Minibinder design against MraZ

The target is MraZ, a bacterial transcriptional regulator. Its binding site is largely helical, bordered by loops and strands, and mixes hydrophobic with charged side chains.

Target sequence: MNSFRGRYTNKIDSKGRVSVPAKFRAVSIAQGLNGIICFPPLSEGKFIEGCGPAFSEEIDRMLDRLDPFSEERDMLASVLLGESAELMFDADGRVNLPDNLRELAGLTDEVVFVGAGPRFQIWEPGAYAAFAVEAQKRVPGFRELLKSTQASLRPEGGGGR

Starting binder, a helical 63-residue miniprotein: MKTRAEQAAEIIKRIMKKAKERGDIDVLRELLKFLEELGPAFFPEEERMELIDLAEELIEELE

A model of the two together, with the target as the first chain:
């Protein structure tokens, strides 16, 4: 497993403990961490960004291709990486979400884990539902593209829509 | 004050300008790849597209 995929709803307790989906745990463990990395989005979003170590390493590789002696490289690294938290799995596959991240995302009693390929997000369910409705409006061409790509496995794509 | 996304965008623009001045198309291509593949995690869509447009323009000028 090398991508975070799927959508999973789990309960979060009053202390911030939540079970991470088994498939997401497997991805991060395969990347070398018995946990996940979480950070606030740089945008004004009201969700938590999550990843395994592979995503963080991709950022490190990008930074390594910049001028290693420049202040700009160091400043960018601080802005992109400086707010991350490494959250270890307990014996039951749960993590403790820090108070600041729970407050940012407005979490109360349930969370939605949403896979996004190299990373995932953690949302309050109502906020995610509202976001998903708006995102679907922006992506109808993407969904049609995916359907068209699968249908056009035949050479006569135009006729085989 | 500036948000983290605004800070990152300003830093990226400065890196692009310096890369263009020294003819370092590889840095510009690496930033473009970052903005396209990882950038949605970091930037509002409008800011991300502005940065992408700038990187593409600078790459074209160096070709």
């Amino acid at each position: 497993m090398n991508s975070f995929r799927g959508r999973y709803t789990n309960k979060i307790d009053s202390k911030g403990r939540v079970s991470v989906p088994a498939k997401f745990r497997a991805v991060s463990i395969a990347q070398g961490l018995n946990g996940i990395i979480c950070f606030p989005p740089l945008s004004e979003g009201k969700f938590i960004e999550g990843c395994g170590p592979a995503f963080s390493e991709e950022i490190d590789r990008m930074l390594d291709r910049l001028d290693p002696f420049s202040e700009e490289r160091d400043m960018l690294a601080s802005v992109l990486l400086g707010e991350s938290a490494e959250l270890m799995f307990d014996a039951d596959g749960r993590v403790n979400l820090p108070d600041n991240l729970r407050e940012l995302a407005g979490l109360t009693d349930e969370v939605v884990f949403v896979g996004a390929g190299p990373r995932f997000q953690i949302w309050e369910p109502g906020a995610y539902a509202a976001f998903a409705v708006e995102a679907q409006k922006r992506v109808p061409g993407f969904r049609e593209l995916l359907k068209s790509t699968q249908a056009s496995l035949r050479p006569e794509g135009g006729g085989g829509r | 004050m500036k948000t983290r996304a605004e800070q990152a965008a300003e830093i990226i623009k400065r890196i692009m300008k310096k890369a263009k001045e020294r003819g370092d198309i590889d840095v510009l291509r690496e930033l473009l790849k970052f903005l396209e593949e990882l950038g949605p995690a970091f930037f509002p869509e409008e800011e991300r597209m502005e940065l992408i447009d700038l990187a593409e323009e600078l790459i074209e000028e160096l070709e």

All structures and effects described here are computed, and none has been confirmed by experiment. Every round makes replacements in the binder and compares the result with the running best, initially the starting design.

When introduced into this binder, L31F/P40A is predicted to have little effect on binding. In binder helix 2, L31 rests on target L66, while the larger F31 also reaches target M62 and L76. The backbone of binder A40 hydrogen-bonds to target R119, which the proline only grazed. Losses elsewhere, including the salt bridge from binder E30 to target R65, may offset these gains. Neither replacement is kept.

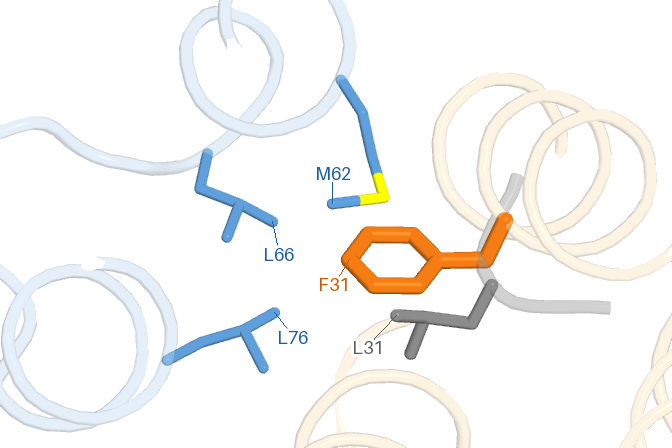
L31F with target M62, L66 and L76, showing the old side chain in gray, the new in orange and target residues in blue. These views use one predicted model apiece and draw its polar contacts as dashes; the text counts only contacts that most of the models share.

Following A8L/V27D, the target is expected to be bound far worse than by the running best. Binder A8, in helix 1, has little contact, whereas L8 presses against target L42, V79 and L80. Binder D27, in helix 2, loses valine's light touch on target R65 and L66, and binder L31 also leaves that leucine. Crowding at position 8 or a charge near the hydrophobic patch could be responsible. The pair is dropped.

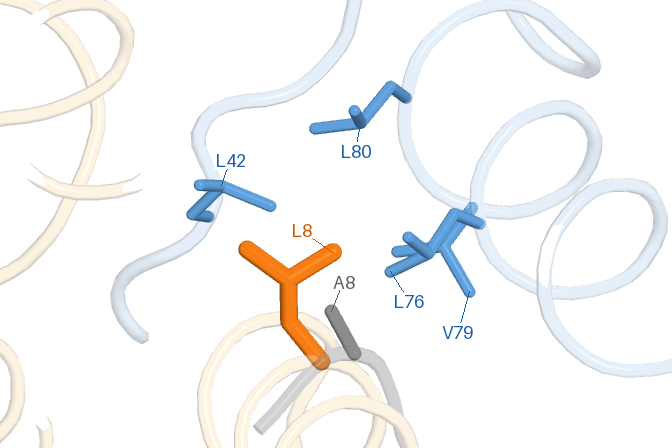
A8L with target L42, L76, V79 and L80.

The I12L/V27F variant is predicted to bind less strongly and is discarded. Either side chain at binder position 12, in helix 1, meets target L76. Binder F27 lies more fully against target R65 and L66 than valine does, but binder L31 loses its contact with that leucine. The ring may displace a useful neighbour, although I12L could also contribute.

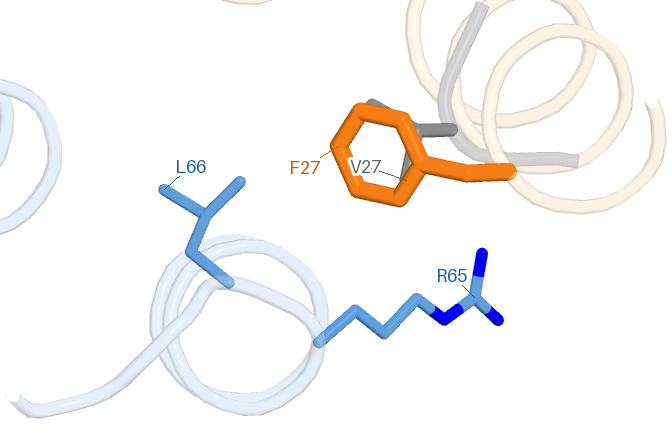
V27F with target R65 and L66.

In this binder, R4K/L31Y is predicted to impair binding. Binder R4, early in helix 1, hydrogen-bonds to the backbone of target P40 and V79 and lies against target L42 and E83. K4 has only a salt bridge to target E83. Binder Y31 trades target L66 for M62 and L76, hydrogen-bonding to the methionine's backbone. This round cannot separate the two effects, and the starting design stays.

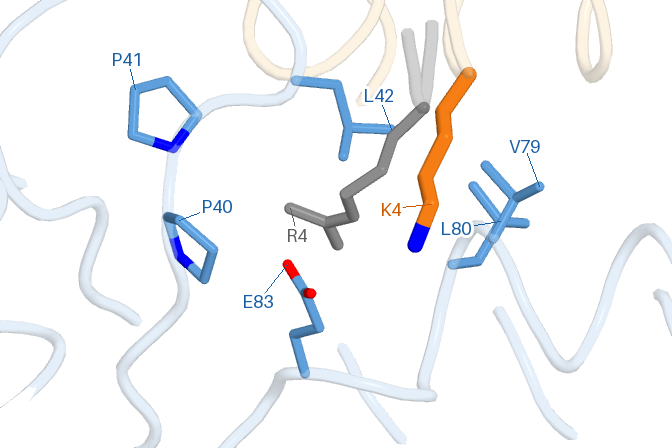
R4K with target P40, P41, L42, V79, L80 and E83.

Following P40R, the target is expected to be bound better, and this variant becomes the running best. Both proline and arginine at binder position 40 only brush target R119, so direct contacts do not explain the gain. Binder V27 now settles against target L66. Removing a proline may let helix 2 adopt a more suitable shape.

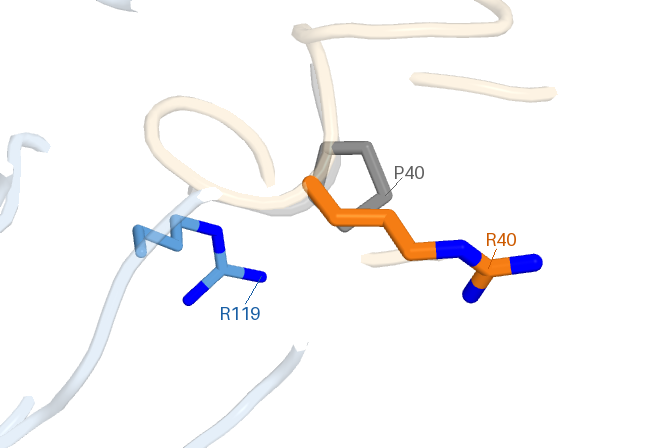
P40R with target R119.

The E30L/L31P variant is predicted to bind far less strongly and is set aside. Binder L30 still lies against target M62 and R65 but cannot form the glutamate's salt bridge. Binder P31 has no lasting target contact, and a proline within a helix tends to distort it. Both are plausible causes, and new contacts from binder K18 and R22 to target F69 do not compensate.

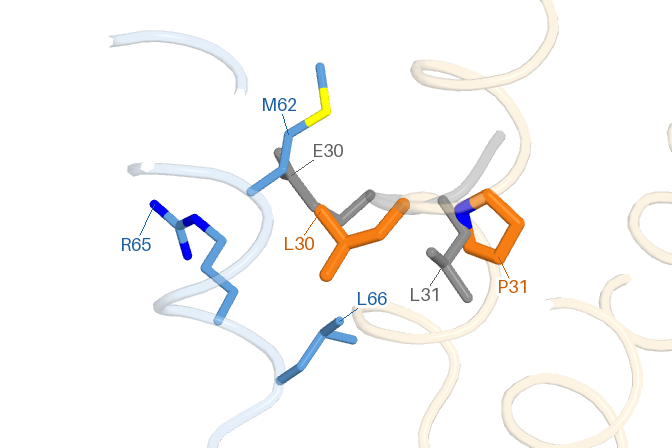
E30L/L31P with target M62, R65 and L66.

When introduced, R4Y/A5R greatly impairs predicted binding. Binder Y4 hydrogen-bonds to target E83 but lacks arginine's bonds to the target backbone. Binder R5 still touches target L42, yet loses the backbone-to-backbone hydrogen bond that A5 makes with it. Two bulky side chains may fit poorly against this target loop. The running best is unchanged.

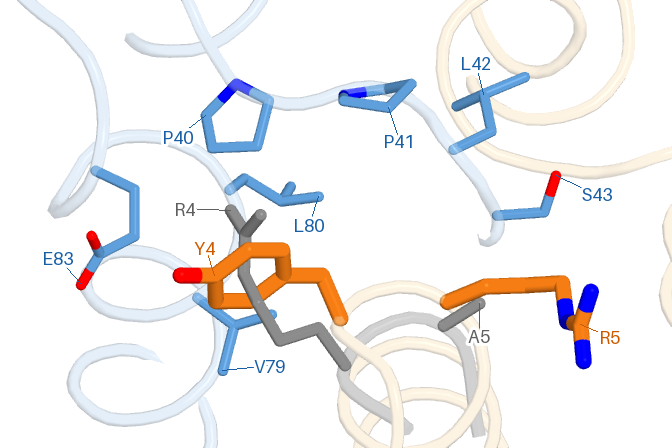
R4Y/A5R with target P40, P41, L42, S43, V79, L80 and E83.

Following E47D, the target is expected to be bound about as well as before. Binder position 47, in helix 3, makes no sustained target contact with either acidic side chain. Binder V27 slips off target L66 at no evident cost. The replacement is not kept.

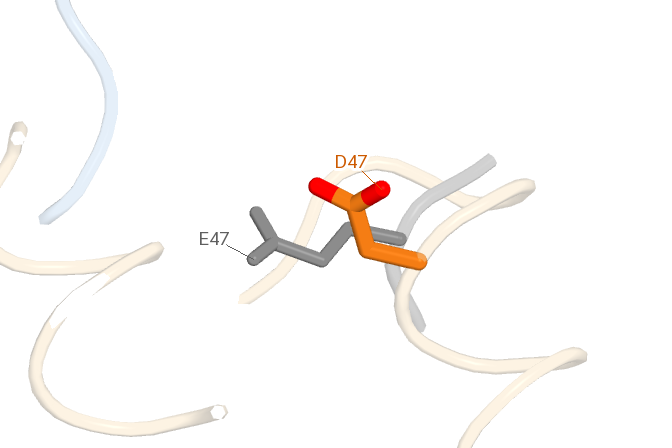
E47D, with no target residue near enough to draw.

The L31A variant is expected to bind less strongly. Alanine hardly reaches target L66, which binder L31 covers, and binder I15 loses that contact too. Binder K18 and E30 also loosen from target E72 and M62, respectively. This single replacement suggests that hydrophobic bulk at position 31 supports the surrounding interface, and leucine stays.

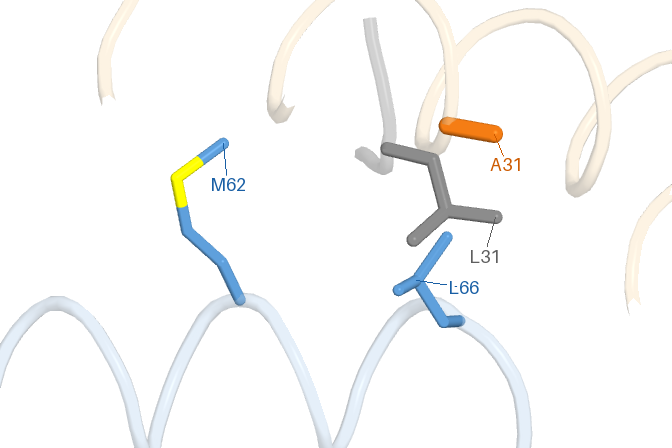
L31A with target M62 and L66.

Introducing L38M has little predicted effect on binding. In binder helix 2, L38 sits against target F55 and E58, and the longer, flexible methionine also reaches target I59. Meanwhile binder V27 leaves target L66. The extra reach brings no clear benefit here, and the running best stands.

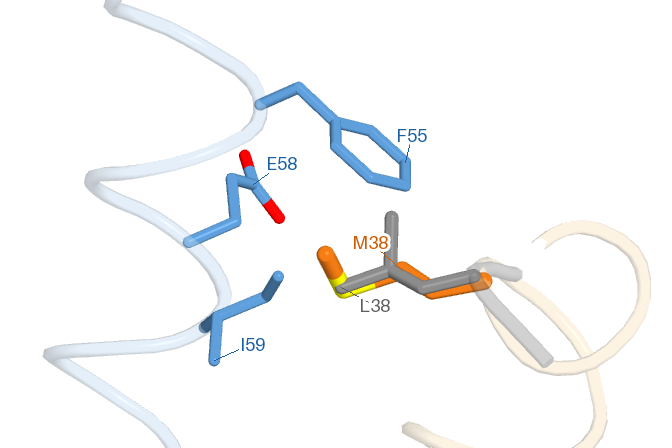
L38M with target F55, E58 and I59.

Following R4Y/P44T, the target is predicted to be bound worse. Binder Y4 lies against target L42, V79 and E83 and gains a backbone bond to that leucine, but gives up arginine's hydrogen bonds. In the loop after binder helix 2, T44 only skims target S43, on which proline rests. Either change could account for the decline, and both are dropped.

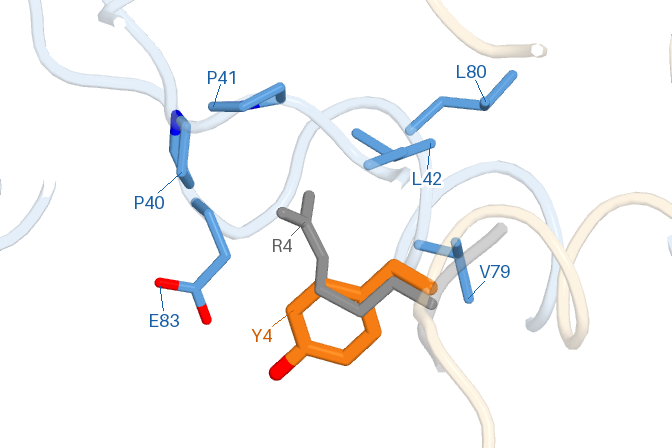
R4Y with target P40, P41, L42, V79, L80 and E83.

The V27I/L38M variant is predicted to bind more strongly and becomes the running best. Binder M38 again adds target I59, while binder I27 only lightly touches target R65 and L66, less firmly than valine met the leucine. Since L38M alone made little difference, the gain seems to need I27, by itself or with M38. The contacts do not show why.

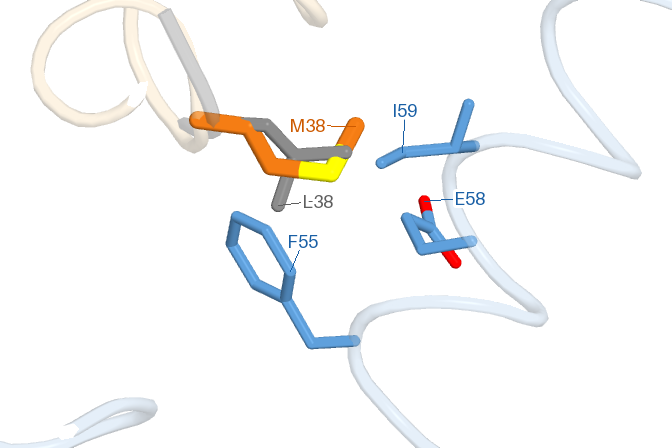
L38M with target F55, E58 and I59.

When introduced into the new running best, E47D has essentially no effect on predicted binding. Binder position 47 again stays clear of the interface, so shortening it presumably changes little for the target. Glutamate is retained.

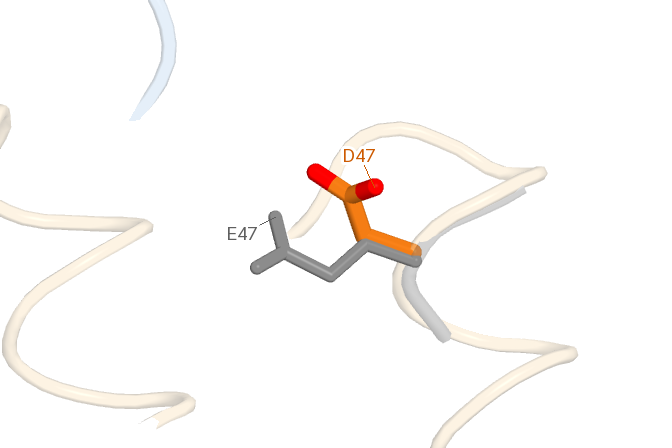
E47D, with no target residue within drawing range.

Following I11L, the target is expected to be bound about equally well. Both isomers at this position in binder helix 1 lie against target E72, M75 and L76, suggesting that the surface accepts either shape. Binder R4 gains hydrogen bonds to the backbone of target P40 and P41 without clear benefit. Isoleucine stays.

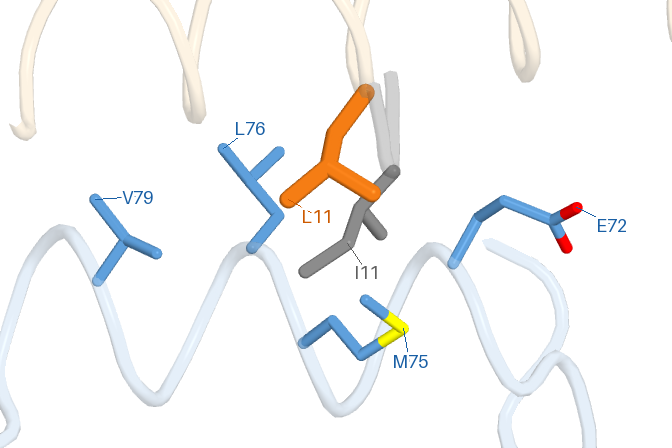
I11L with target E72, M75, L76 and V79.

The E36D variant is predicted to bind about as strongly and is not adopted. Binder position 36 belongs to helix 2, but neither residue there holds a contact with the target, and the charge is unchanged.

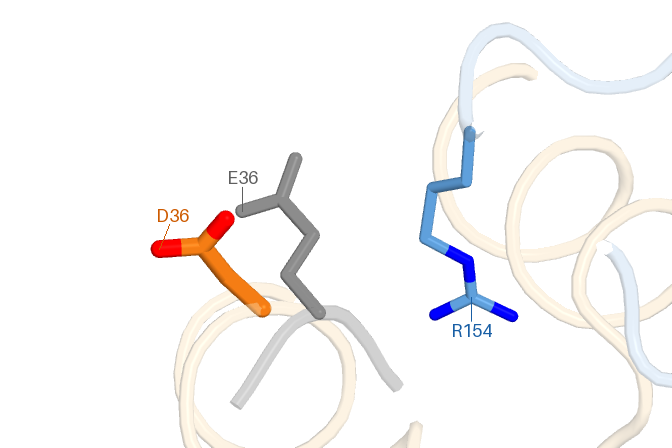
E36D with target R154.

In this binder, L31M/A41L is predicted to impair binding severely. Binder M31 shifts from target L66 to M62. At the end of binder helix 2, L41 keeps alanine's contacts with target F55 and R119, adding target P118 and a backbone hydrogen bond to R119. However, binder P44 leaves target S43. Crowding at position 41 or lost packing at 31 may outweigh the additions, and the pair is discarded.

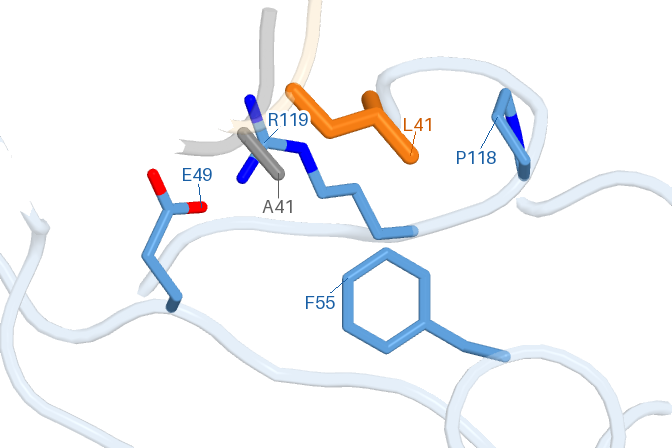
A41L with target E49, F55, P118 and R119.

Following R4K, the target is expected to be bound better, and the replacement is kept. Binder R4 touches target L42 and E83 and hydrogen-bonds to the backbone of target V79. K4 instead lies against target L42 and V79, with a backbone-to-backbone bond to the leucine. Y4 made similar contacts in a poorer variant, so these are an incomplete explanation. The result points to L31Y as the liability in the earlier R4K/L31Y pair, though the background has since changed.

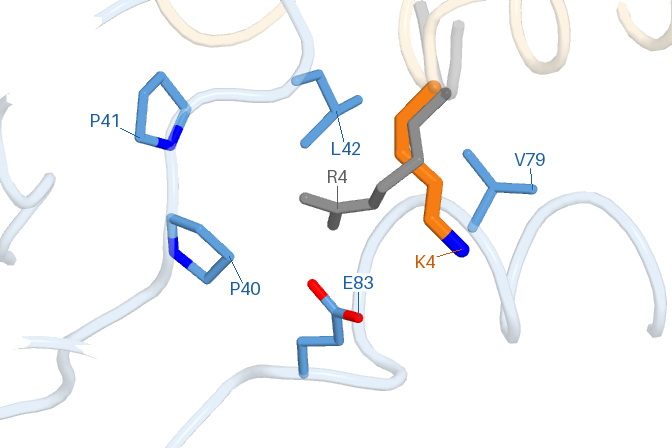
R4K with target P40, P41, L42, V79 and E83.

The best design overall carries R4K/V27I/L38M/P40R. It is predicted to bind far better than the starting design, with a confidently modelled interface.

Final sequence: MKTKAEQAAEIIKRIMKKAKERGDIDILRELLKFLEEMGRAFFPEEERMELIDLAEELIEELE

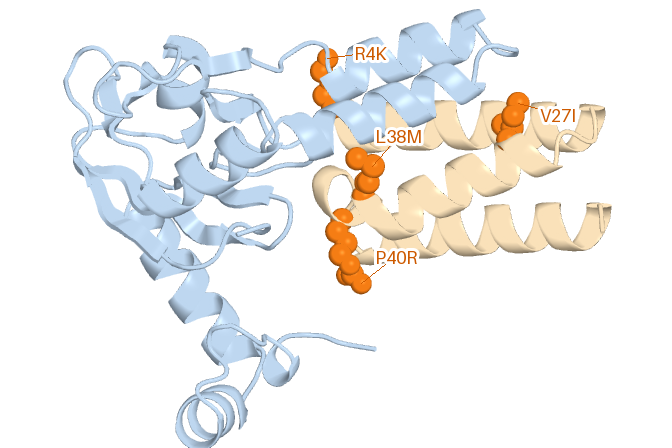
The final complex, with the target in pale blue, the binder in pale orange and side chains that differ from the start as orange spheres.

The predictions favor a hydrophobic face spread across binder helices 1 and 2. Binder I11, I12, I15 and L31 cover target L66, M75 and L76, while binder F34, M38 and F42 cover target F55, I59, M62 and L80. In the final model, binder I27 rests on target P68 and F69, and salt bridges join binder K18 to target E72 and binder E30 to target R65. Several of these positions were never varied, so their roles rest on contacts alone.

On the binder, the favored choices are lysine at 4, isoleucine at 27 together with methionine at 38, leucine at 31 and arginine rather than proline at 40. Conservative swaps at 11, 36 and 47 make little predicted difference. The clearest thing to avoid is shrinking position 31 to alanine. Bulky residues at 5, 8 or 41, tyrosine at 4, aspartate or phenylalanine at 27, and proline, tyrosine or methionine at 31 all appear in poorer variants, though only alongside other replacements.